Scientist: The target is a DUF722 domain-containing protein: MYELSNRDLDGIDIELGRYRTIANKIYLRRQELIHNKKHGNETYIRSQGKKVSSPTEDTIIRIEEDLTLRYLEGFKLIVDTLMENLIDTDLVIFKMRFLEAGVTWEDVAEKLSKSTRYINSRRKVIAKRFIELKGY

The starting antibody Fv has heavy (HC) and light (LC) chains, each numbered sequentially: VH: QVQLVQSGAEVKKPGASVKVSCKASGYNFLVYDIHWVRQAPGQGLEWMGYIWFIGGITKYNEKFRGKATMTSDTSASTAYMELSSLRSDDTAVYYCARIENYPSARSYWGQGTTVTVSS VL: DIVMTQSPSTLSASVGDRVTITCKASQDILVYVAWYQQKPGKAPKLLISDAANLESGVPSRFSGSGSGTEFTLTISSLQPDDFATYFCQQYYKTPFTFGQGTKLEIK

Predicted complex (target, then binder):
């Protein structure tokens, strides 16, 4: 029905390109939440009527409620699921294009000894599956 | 269950060649690369390269270019690594492994193949 | 090539000790470090990936941390089964490289 434009495909490429560093971003965000690098939490302890939670309970709550971490983990889950659903050559194409730095679609075509027309058709299939998983 | 079974130990003379096999089972062989890693006696681990079964795509550690040749037979679900012009310092245990770092880490290793190069 | 430098090379410890092994990368490799355990005559066994992610079935006394250029493997209470050689491995950029190993020996 609706075909993806070149602009749509370029946007999807940028989005999928974030996957290579997502584990690092998740790790760093969790470390920020564990170490509580902002000053705001100390004011809760000083309030009148004073409920004091344990540092462990506060850390668990911060991690569970953090919208940035939930977004990052959600994105990783979508792309992990995409990779699990891709078969044969499409999975290899995805890994070459998005898991290695600086690899272009033309590089993928050359390495697999395939035409750029063939690779572009598989690019569109991969993009469509990613969009389908995001709709959840 | 994922399993990698390697060929048996080899004793070779200097100048000979050897071909180590690595037969995979229990998974879709076409979509996962096989790595080769060597370990000289009393030494650490050294990554030699990998091969993708689809298209026979290889990547070598430059240290082993010209020494090692990695191939595959997809109909037999088997990866091969051939070492040419063997020298005594090629004496090592050679492992094949399915090492996946994405989407989640998985590591499946063959039992190792001991290659001994002696006169 | 990215050089991975482990310390110490040999570590003597007793059952119940807390031990820490350090791995230093020659450049920023983000979190892309794995830790392996190897016993004599056996293939390496994956313990930790992405610096801190514990592999399924690995005891919780094992933990990892770090990003950038410095990484640690910690065993919180050493057990008899933990005496082995440990390797870090970077997978940020080919050629993938291992640290030289840390032999953990019983005191």
């Amino acid at each position: 029905m609706y075909e993806l434009s070149n602009r749509d495909l370029d946007g999807i490429d940028i989005e999928l390109g974030r996957y290579r560093t997502i584990a690092n971003k998740i790790y760093l965000r969790r470390q920020e939440l564990i170490h509580n690098k902002k000053h705001g939490n100390e004011t809760y302890i000083r309030s009148q009527g004073k409920k004091v939670s344990s540092p462990t309970e506060d850390t668990i709550i911060r991690i569970e409620e953090d919208l940035t971490l939930r977004y990052l983990e959600g994105f990783k889950l979508i792309v992990d699921t995409l990779m699990e659903n891709l078969i044969d050559t499409d999975l290899v194409i995805f890994k070459m294009r998005f898991l290695e730095a600086g690899v272009t679609w033309e590089d993928v075509a050359e390495k697999l000894s395939k035409s750029t027309r063939y690779i572009n058709s598989r690019r569109k299939v991969i993009a469509k599956r990613f969009i389908e998983l995001k709709g959840y | 269950q994922v399993q990698l079974v390697q060929s048996g130990a080899e004793v070779k003379k200097p100048g000979a060649s050897v071909k180590v096999s690595c037969k995979a089972s229990g998974y879709n062989f076409l979509v996962y690369d096989i790595h080769w890693v060597r370990q000289a006696p009393g030494q650490g681990l050294e990554w030699m390269g990998y091969i993708w079964f689809i298209g026979g795509i290889t990547k070598y550690n430059e240290k082993f270019r010209g020494k090692a040749t990695m191939t595959s037979d997809t109909s037999a679900s088997t990866a091969y690594m051939e070492l040419s012009s063997l020298r005594s310092d090629d004496t090592a245990v050679y492992y094949c492994a399915r090492i996946e770092n994405y989407p989640s880490a998985r590591s499946y290793w063959g039992q190792g193949t001991t290659v001994t190069v002696s006169s | 090539d990215i050089v991975m430098t482990q310390s110490p090379s040999t570590l003597s410890a007793s059952v119940g000790d807390r031990v820490t092994i350090t791995c230093k990368a020659s450049q920023d490799i983000l979190v892309y470090v794995a830790w392996y355990q190897q016993k004599p005559g056996k293939a390496p066994k994956l313990l930790i990936s992405d610096a801190a992610n514990l592999e399924s079935g690995v005891p919780s006394r094992f933990s990892g941390s770090g990003s950038g250029t410095e990484f640690t493997l910690t065993i919180s209470s050493l057990q008899p089964d933990d005496f082995a050689t440990y390797f870090c491995q970077q997978y940020y950029k080919t050629p993938f490289t291992f640290g030289q190993g840390t032999k953990l020996e019983i005191k």

Colleague: All structures and binding outcomes here are computed predictions rather than measurements.

Scientist: Before I order HC Trp52→Tyr + LC Tyr32→Gln, does it hurt binding?

Colleague: No, it's predicted to help, and becomes the current lead. In CDR-H2, the smaller ring stays against target Val92 but leaves Lys95. LC Gln32 only grazes target Arg20, losing tyrosine's hydrogen bond to its backbone. These losses don't explain the gain.

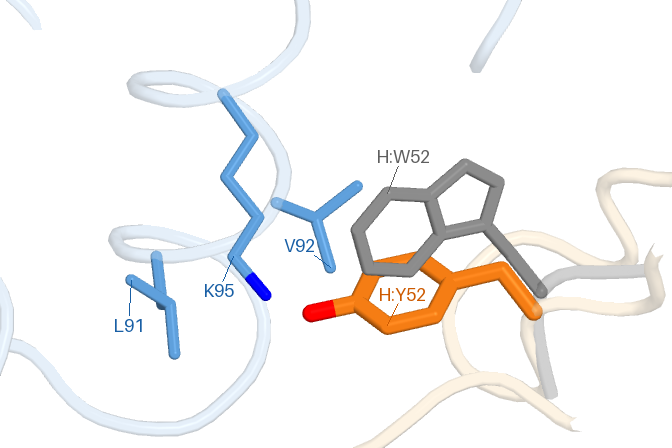
HC Trp52→Tyr, with the old side chain gray, the new one orange, and target Leu91, Val92 and Lys95 blue. Each close-up shows one of several predicted models, with close polar atoms joined by dashes; only those that persist from model to model count as bonds in the text.

Scientist: How does HC Ser104→Arg + LC Lys93→Asn change binding?

Colleague: It boosts predicted binding, and both mutations carry forward. Neither original residue has a stable target contact; now HC Arg104 brushes target Glu84 and LC Asn93 brushes target Arg20. Adding positive charge near an acid and removing it near a base may help.

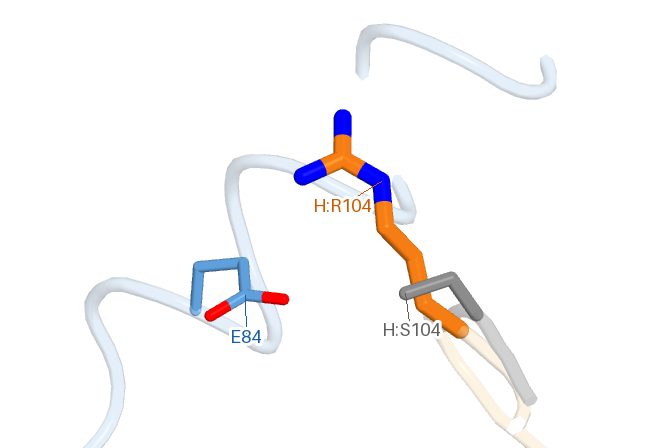
HC Ser104→Arg with target Glu84.

Scientist: Is HC Ile54→Val + HC Tyr102→Met + HC Arg104→Gly + HC Arg106→His a gain or a loss?

Colleague: A large predicted loss. HC Val54 no longer reaches target Val92, and HC Met102 trades target Tyr19 for Lys95. Target Glu84 loses its salt bridge to HC Arg106 and its light contact with HC Arg104, while HC Pro103 comes off target Met83 and Glu84. CDR-H3 seems to loosen, though no single mutation can be blamed.

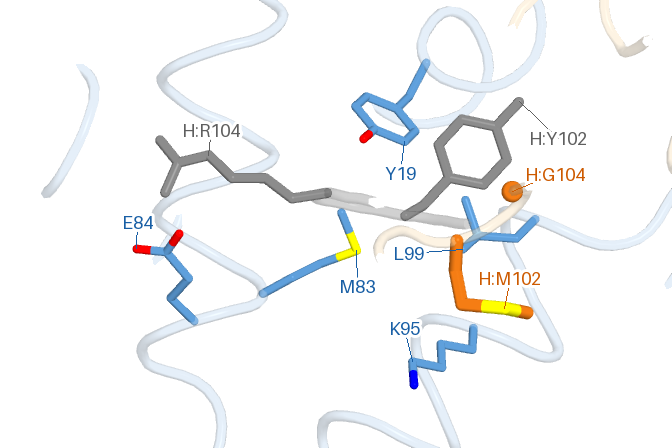
HC Tyr102→Met + HC Arg104→Gly with target Tyr19, Met83, Glu84, Lys95 and Leu99.

Scientist: Would HC Val31→Ile + HC Ile57→Phe + HC Pro103→His + LC Ala52→Ile hurt binding?

Colleague: No, it's modelled as essentially neutral, so the current lead stays. HC Ile31 makes a backbone hydrogen bond to target Lys95, HC Phe57 adds target Lys111, and HC His103 hydrogen-bonds to target Glu84 but leaves Met83. LC Ile52 still rests on target Tyr27. Added contacts need not improve a design.

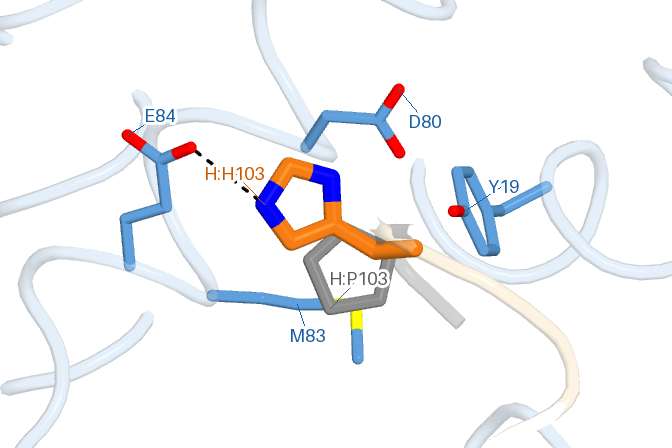
HC Pro103→His with target Tyr19, Asp80, Met83 and Glu84.

Scientist: Briefly, what does HC Ile99→Leu + HC Pro103→Arg do?

Colleague: It erodes predicted binding. HC 99 has no stable target contact either way. Arginine forms a salt bridge with target Asp80 but gives up proline's packing against the helix bearing Asp80, Met83 and Glu84, and HC Tyr102 leaves target Tyr19. The charge pair may not repay that lost packing.

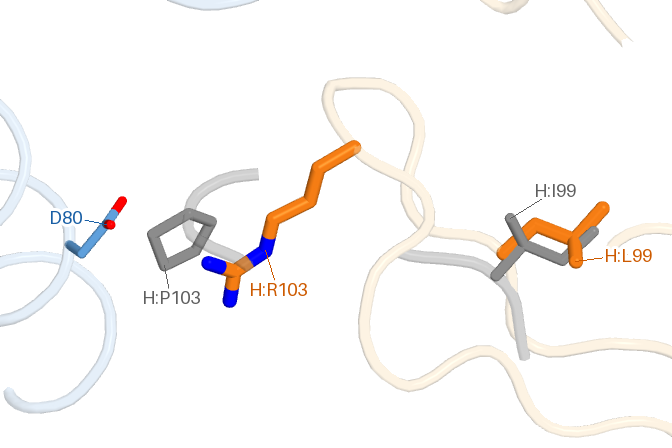
HC Pro103→Arg + HC Ile99→Leu with target Asp80, the old binder overlaid on the new pose.

Scientist: Would you call HC Phe29→Ile + HC Ile57→Ala + LC Ala52→Ser a gain or a loss?

Colleague: A predicted gain, making this the current lead. HC 57 shifts from target Met96 to Lys111, LC Ser52 eases off target Tyr27, and HC 29 remains without steady contact. Elsewhere, HC Val31 gains packing on target Leu91 and a backbone hydrogen bond to Lys95, and HC Tyr50 hydrogen-bonds to target Glu100. The smaller HC side chains may let these loops settle better.

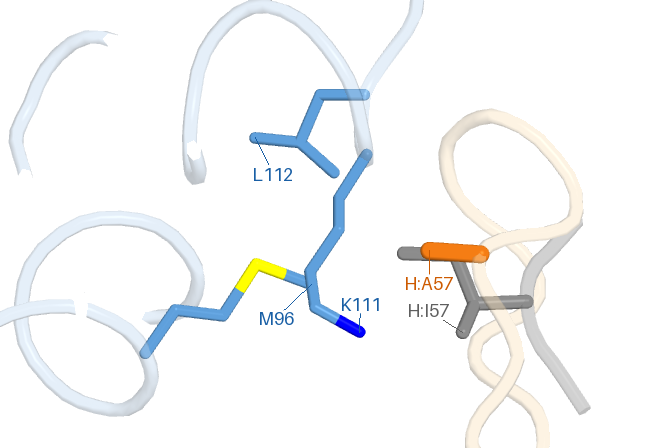
HC Ile57→Ala with target Met96, Lys111 and Leu112.

Scientist: Does HC Tyr52→Val + HC Tyr102→Trp hurt binding?

Colleague: Yes, predicted binding suffers. HC Tyr52 lies against target Val92 and Met96, whereas valine only skims Met96. HC Trp102 retains target Tyr19, Met83 and Leu99, so uncovering the hydrophobic helix face beside HC 52 is the likelier cause.

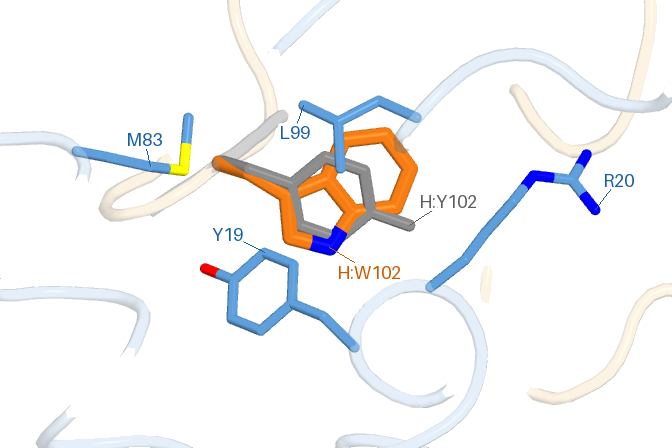
HC Tyr102→Trp with target Tyr19, Arg20, Met83 and Leu99.

Scientist: What is the effect of HC Ile99→Leu + HC Pro103→Arg + LC Val31→Ile + LC Gln32→Asn?

Colleague: Predicted binding stays about as is. HC Arg103 swaps packing for a salt bridge, this time with target Glu84. LC Ile31 keeps target Ala23, Asn24 and Tyr27, while the shorter LC Asn32 misses target Arg20. The contacts don't explain why the HC pair is tolerated here.

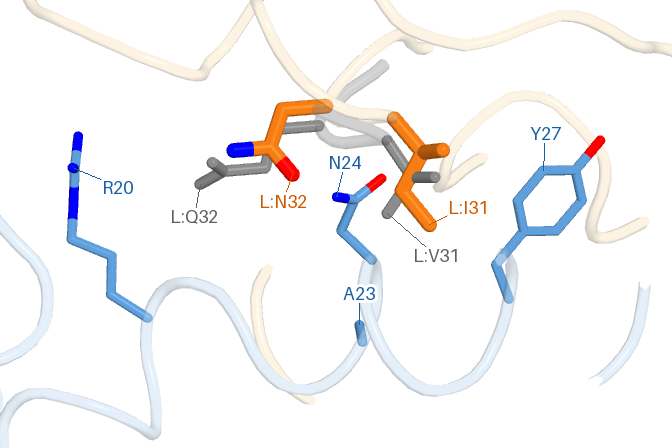
LC Val31→Ile + LC Gln32→Asn with target Arg20, Ala23, Asn24 and Tyr27.

Scientist: Gain or loss for HC Pro103→Lys + LC Gln32→Tyr?

Colleague: Neither; the prediction is a wash. Lysine forms a salt bridge with target Glu84, and the restored tyrosine rests on target Arg20 and hydrogen-bonds to its backbone. But HC 103 leaves target Met83 and HC Tyr102 leaves target Tyr19, perhaps cancelling the benefit.

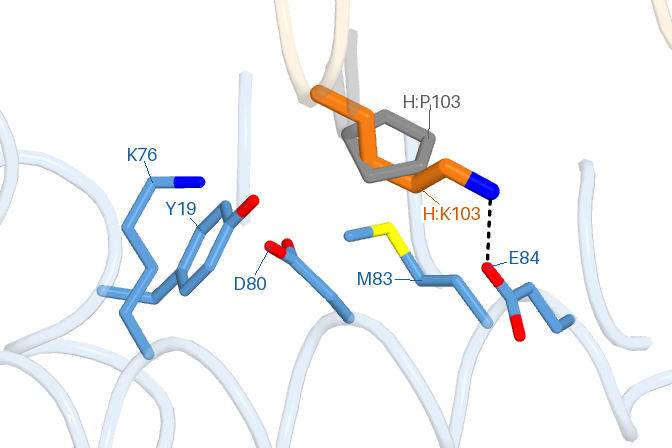
HC Pro103→Lys with target Tyr19, Asp80, Met83 and Glu84.

Scientist: Before I order HC Asn28→His + LC Tyr92→Asp, would binding suffer?

Colleague: No, it's expected to be neutral. Histidine preserves the hydrogen bond to target Asp88. Aspartate keeps the backbone hydrogen bond to target Arg20 and adds a salt bridge, while HC Tyr102 loses target Met83. The cost of stripping water from the charges may offset their attraction.

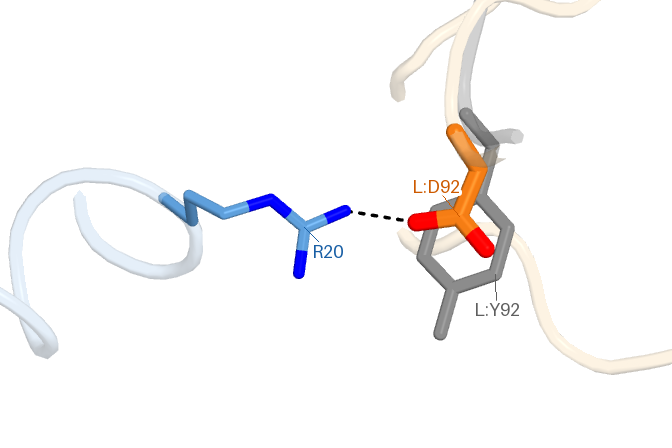
LC Tyr92→Asp with target Arg20.

Scientist: How does binding respond to HC Leu30→Met + HC Ala57→Leu + LC Asp50→Ile + LC Tyr92→Leu?

Colleague: It's predicted to weaken. HC Leu57 adds target Met96, but LC Leu92 loses the backbone hydrogen bond to target Arg20. HC Met30 and LC Ile50 drop faint contacts with target Asp88 and Ala23, respectively. The missing hydrogen bond may matter more than the added hydrophobic contact.

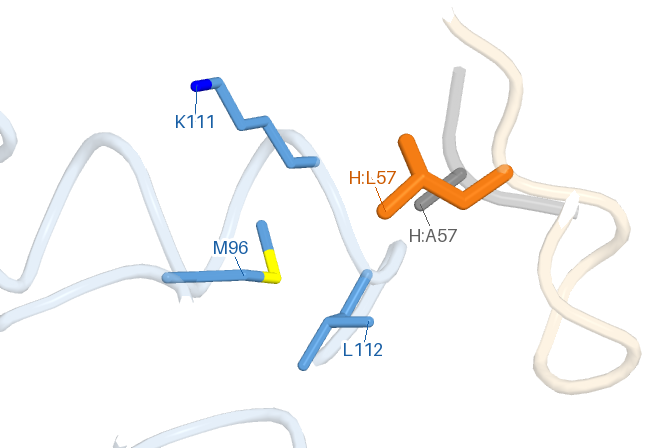
HC Ala57→Leu with target Met96, Lys111 and Leu112.

Scientist: In your view, is the HC Pro103→Arg + LC Val31→Ser + LC Ser52→Thr variant a gain or a loss?

Colleague: A loss, as modelled. Arginine keeps proline's packing and adds a salt bridge to target Glu84, and LC Thr52 rests on target Tyr27. However, LC Ser31 holds only target Asn24, losing Ala23 and Tyr27. That helix probably prefers a branched, nonpolar partner in CDR-L1.

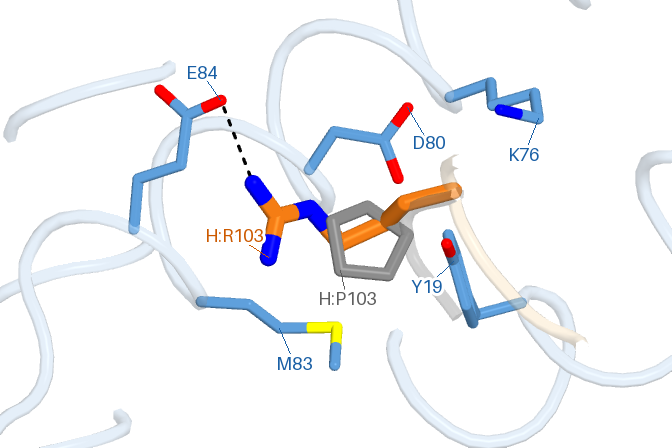
HC Pro103→Arg with target Lys76, Asp80, Met83 and Glu84.

Scientist: Is HC Tyr102→Trp + HC Pro103→Arg harmful to binding?

Colleague: No, it's predicted to be about neutral. Tryptophan keeps target Leu99 but exchanges Tyr19 and Met83 for Arg20, while arginine lies along target Asp80, Met83 and Glu84. This tolerance adds to the suspicion that HC Val52 caused the earlier tryptophan variant's loss.

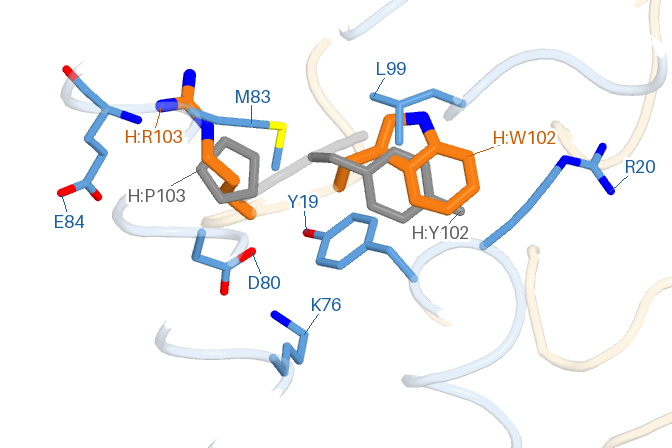
HC Tyr102→Trp + HC Pro103→Arg with target Tyr19, Arg20, Asp80, Met83, Glu84 and Leu99.

Scientist: How does HC Tyr52→Arg + LC Asp50→Ser change binding?

Colleague: It lowers predicted binding. Arginine retains target Val92 and Met96 and pairs with target Glu100, while LC 50 still grazes target Ala23. Yet HC Val31 loses its backbone hydrogen bond to target Lys95, and HC Ala57 leaves target Lys111. Accommodating arginine may displace its neighbors.

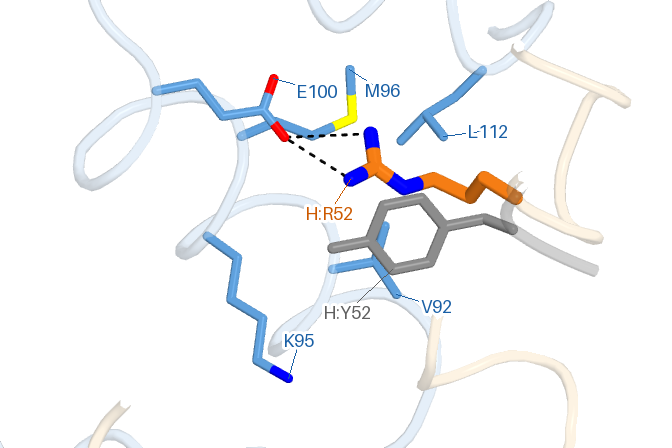
HC Tyr52→Arg with target Val92, Lys95, Met96 and Glu100.

Scientist: Does HC Arg104→Ser + LC Gln32→Asn come out ahead or behind?

Colleague: About level in the predictions. HC Arg104 has no lasting target contact in the current lead, nor does serine, and either amide at LC 32 just brushes target Arg20. Neither side chain appears essential.

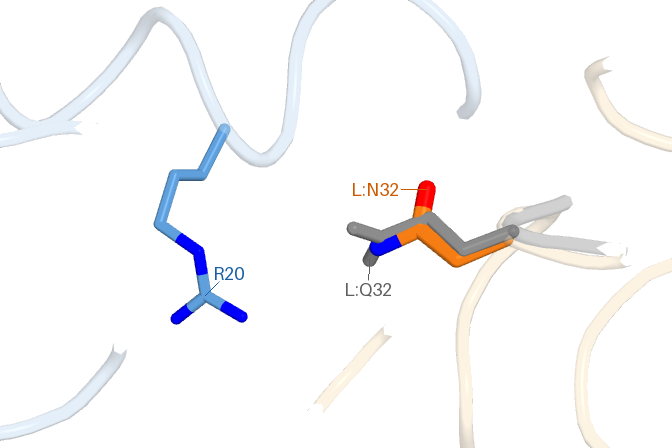
LC Gln32→Asn with target Arg20.

Scientist: Would HC Pro103→Tyr + LC Val31→Ile + LC Ser52→Ala cost any binding?

Colleague: No, computed binding is essentially unchanged. Tyrosine keeps target Asp80 and Met83 and hydrogen-bonds to Glu84, and both LC positions keep their contacts. HC Glu100 gains a salt bridge to target Lys95, but HC Tyr102 leaves target Tyr19 and LC Ser67 loses its hydrogen bond to target Asn24, plausibly an even trade.

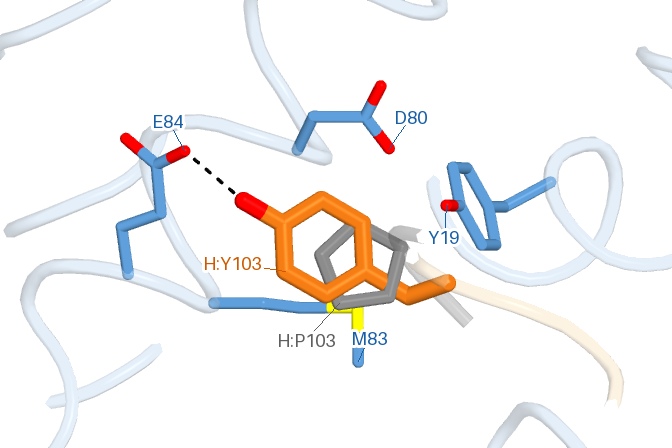
HC Pro103→Tyr with target Tyr19, Asp80, Met83 and Glu84.

Scientist: What does HC Asp33→Ala + HC Pro103→Arg + HC Ala105→Pro + LC Val33→Leu do to binding?

Colleague: It boosts predicted binding and becomes the current lead. HC Arg103 keeps target Asp80 and Met83 and adds a backbone hydrogen bond to Tyr19, while HC Tyr102 trades target Met83 for Arg20. The other mutated positions make no steady target contact, before or after. Since earlier HC Arg103 variants bring no gain, these companions may matter, perhaps with HC Pro105 shaping the loop.

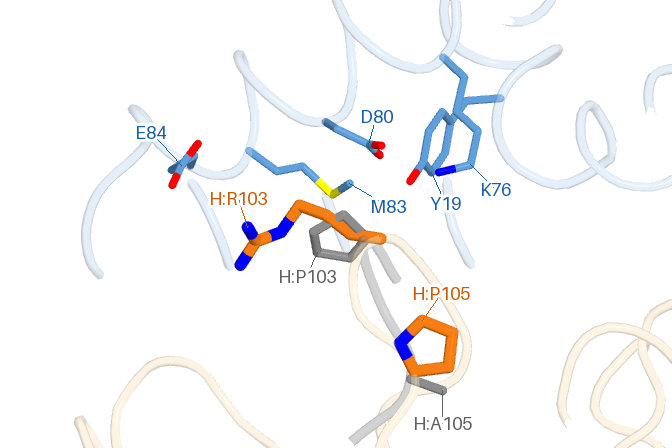
HC Pro103→Arg + HC Ala105→Pro with target Tyr19, Asp80, Met83 and Glu84.

Scientist: Which design is best overall?

Colleague: That variant, predicted to be far better than the start, with a confidently modelled interface: VH: QVQLVQSGAEVKKPGASVKVSCKASGYNILVYAIHWVRQAPGQGLEWMGYIYFIGGATKYNEKFRGKATMTSDTSASTAYMELSSLRSDDTAVYYCARIENYRRPRSYWGQGTTVTVSS VL: DIVMTQSPSTLSASVGDRVTITCKASQDILVQLAWYQQKPGKAPKLLISDASNLESGVPSRFSGSGSGTEFTLTISSLQPDDFATYFCQQYYNTPFTFGQGTKLEIK

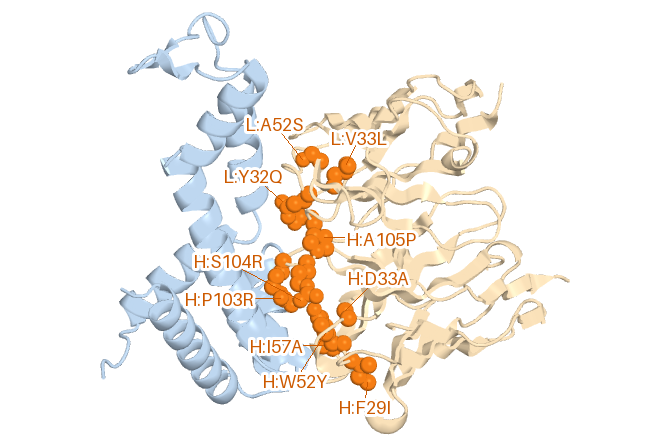
The final complex, with the target pale blue, the binder pale orange and side chains that differ from the start as orange spheres.

Scientist: What does this target want from a binder?

Colleague: The predictions favor tyrosine at HC 52 against target Val92 and Met96, an aromatic at HC 102 by target Tyr19 and Leu99, and valine or isoleucine at LC 31 against target Ala23, Asn24 and Tyr27. HC 103 accepts varied side chains; in the best design it covers target Asp80 and Met83. Alanine suffices at HC 57, beside target Lys111.

They also favor keeping the surrounding hydrogen bonds: HC Asn28 to target Asp88, HC Tyr50 to target Glu100, and the backbone bonds linking HC Val31 to target Lys95 and LC Tyr92 to target Arg20.

Because the mutations come in groups, these preferences are inferred. The predictions argue against shrinking HC 52, making LC 31 small and polar, stripping CDR-H3 of its aromatic and arginines together, or counting on a new salt bridge to make up for lost packing.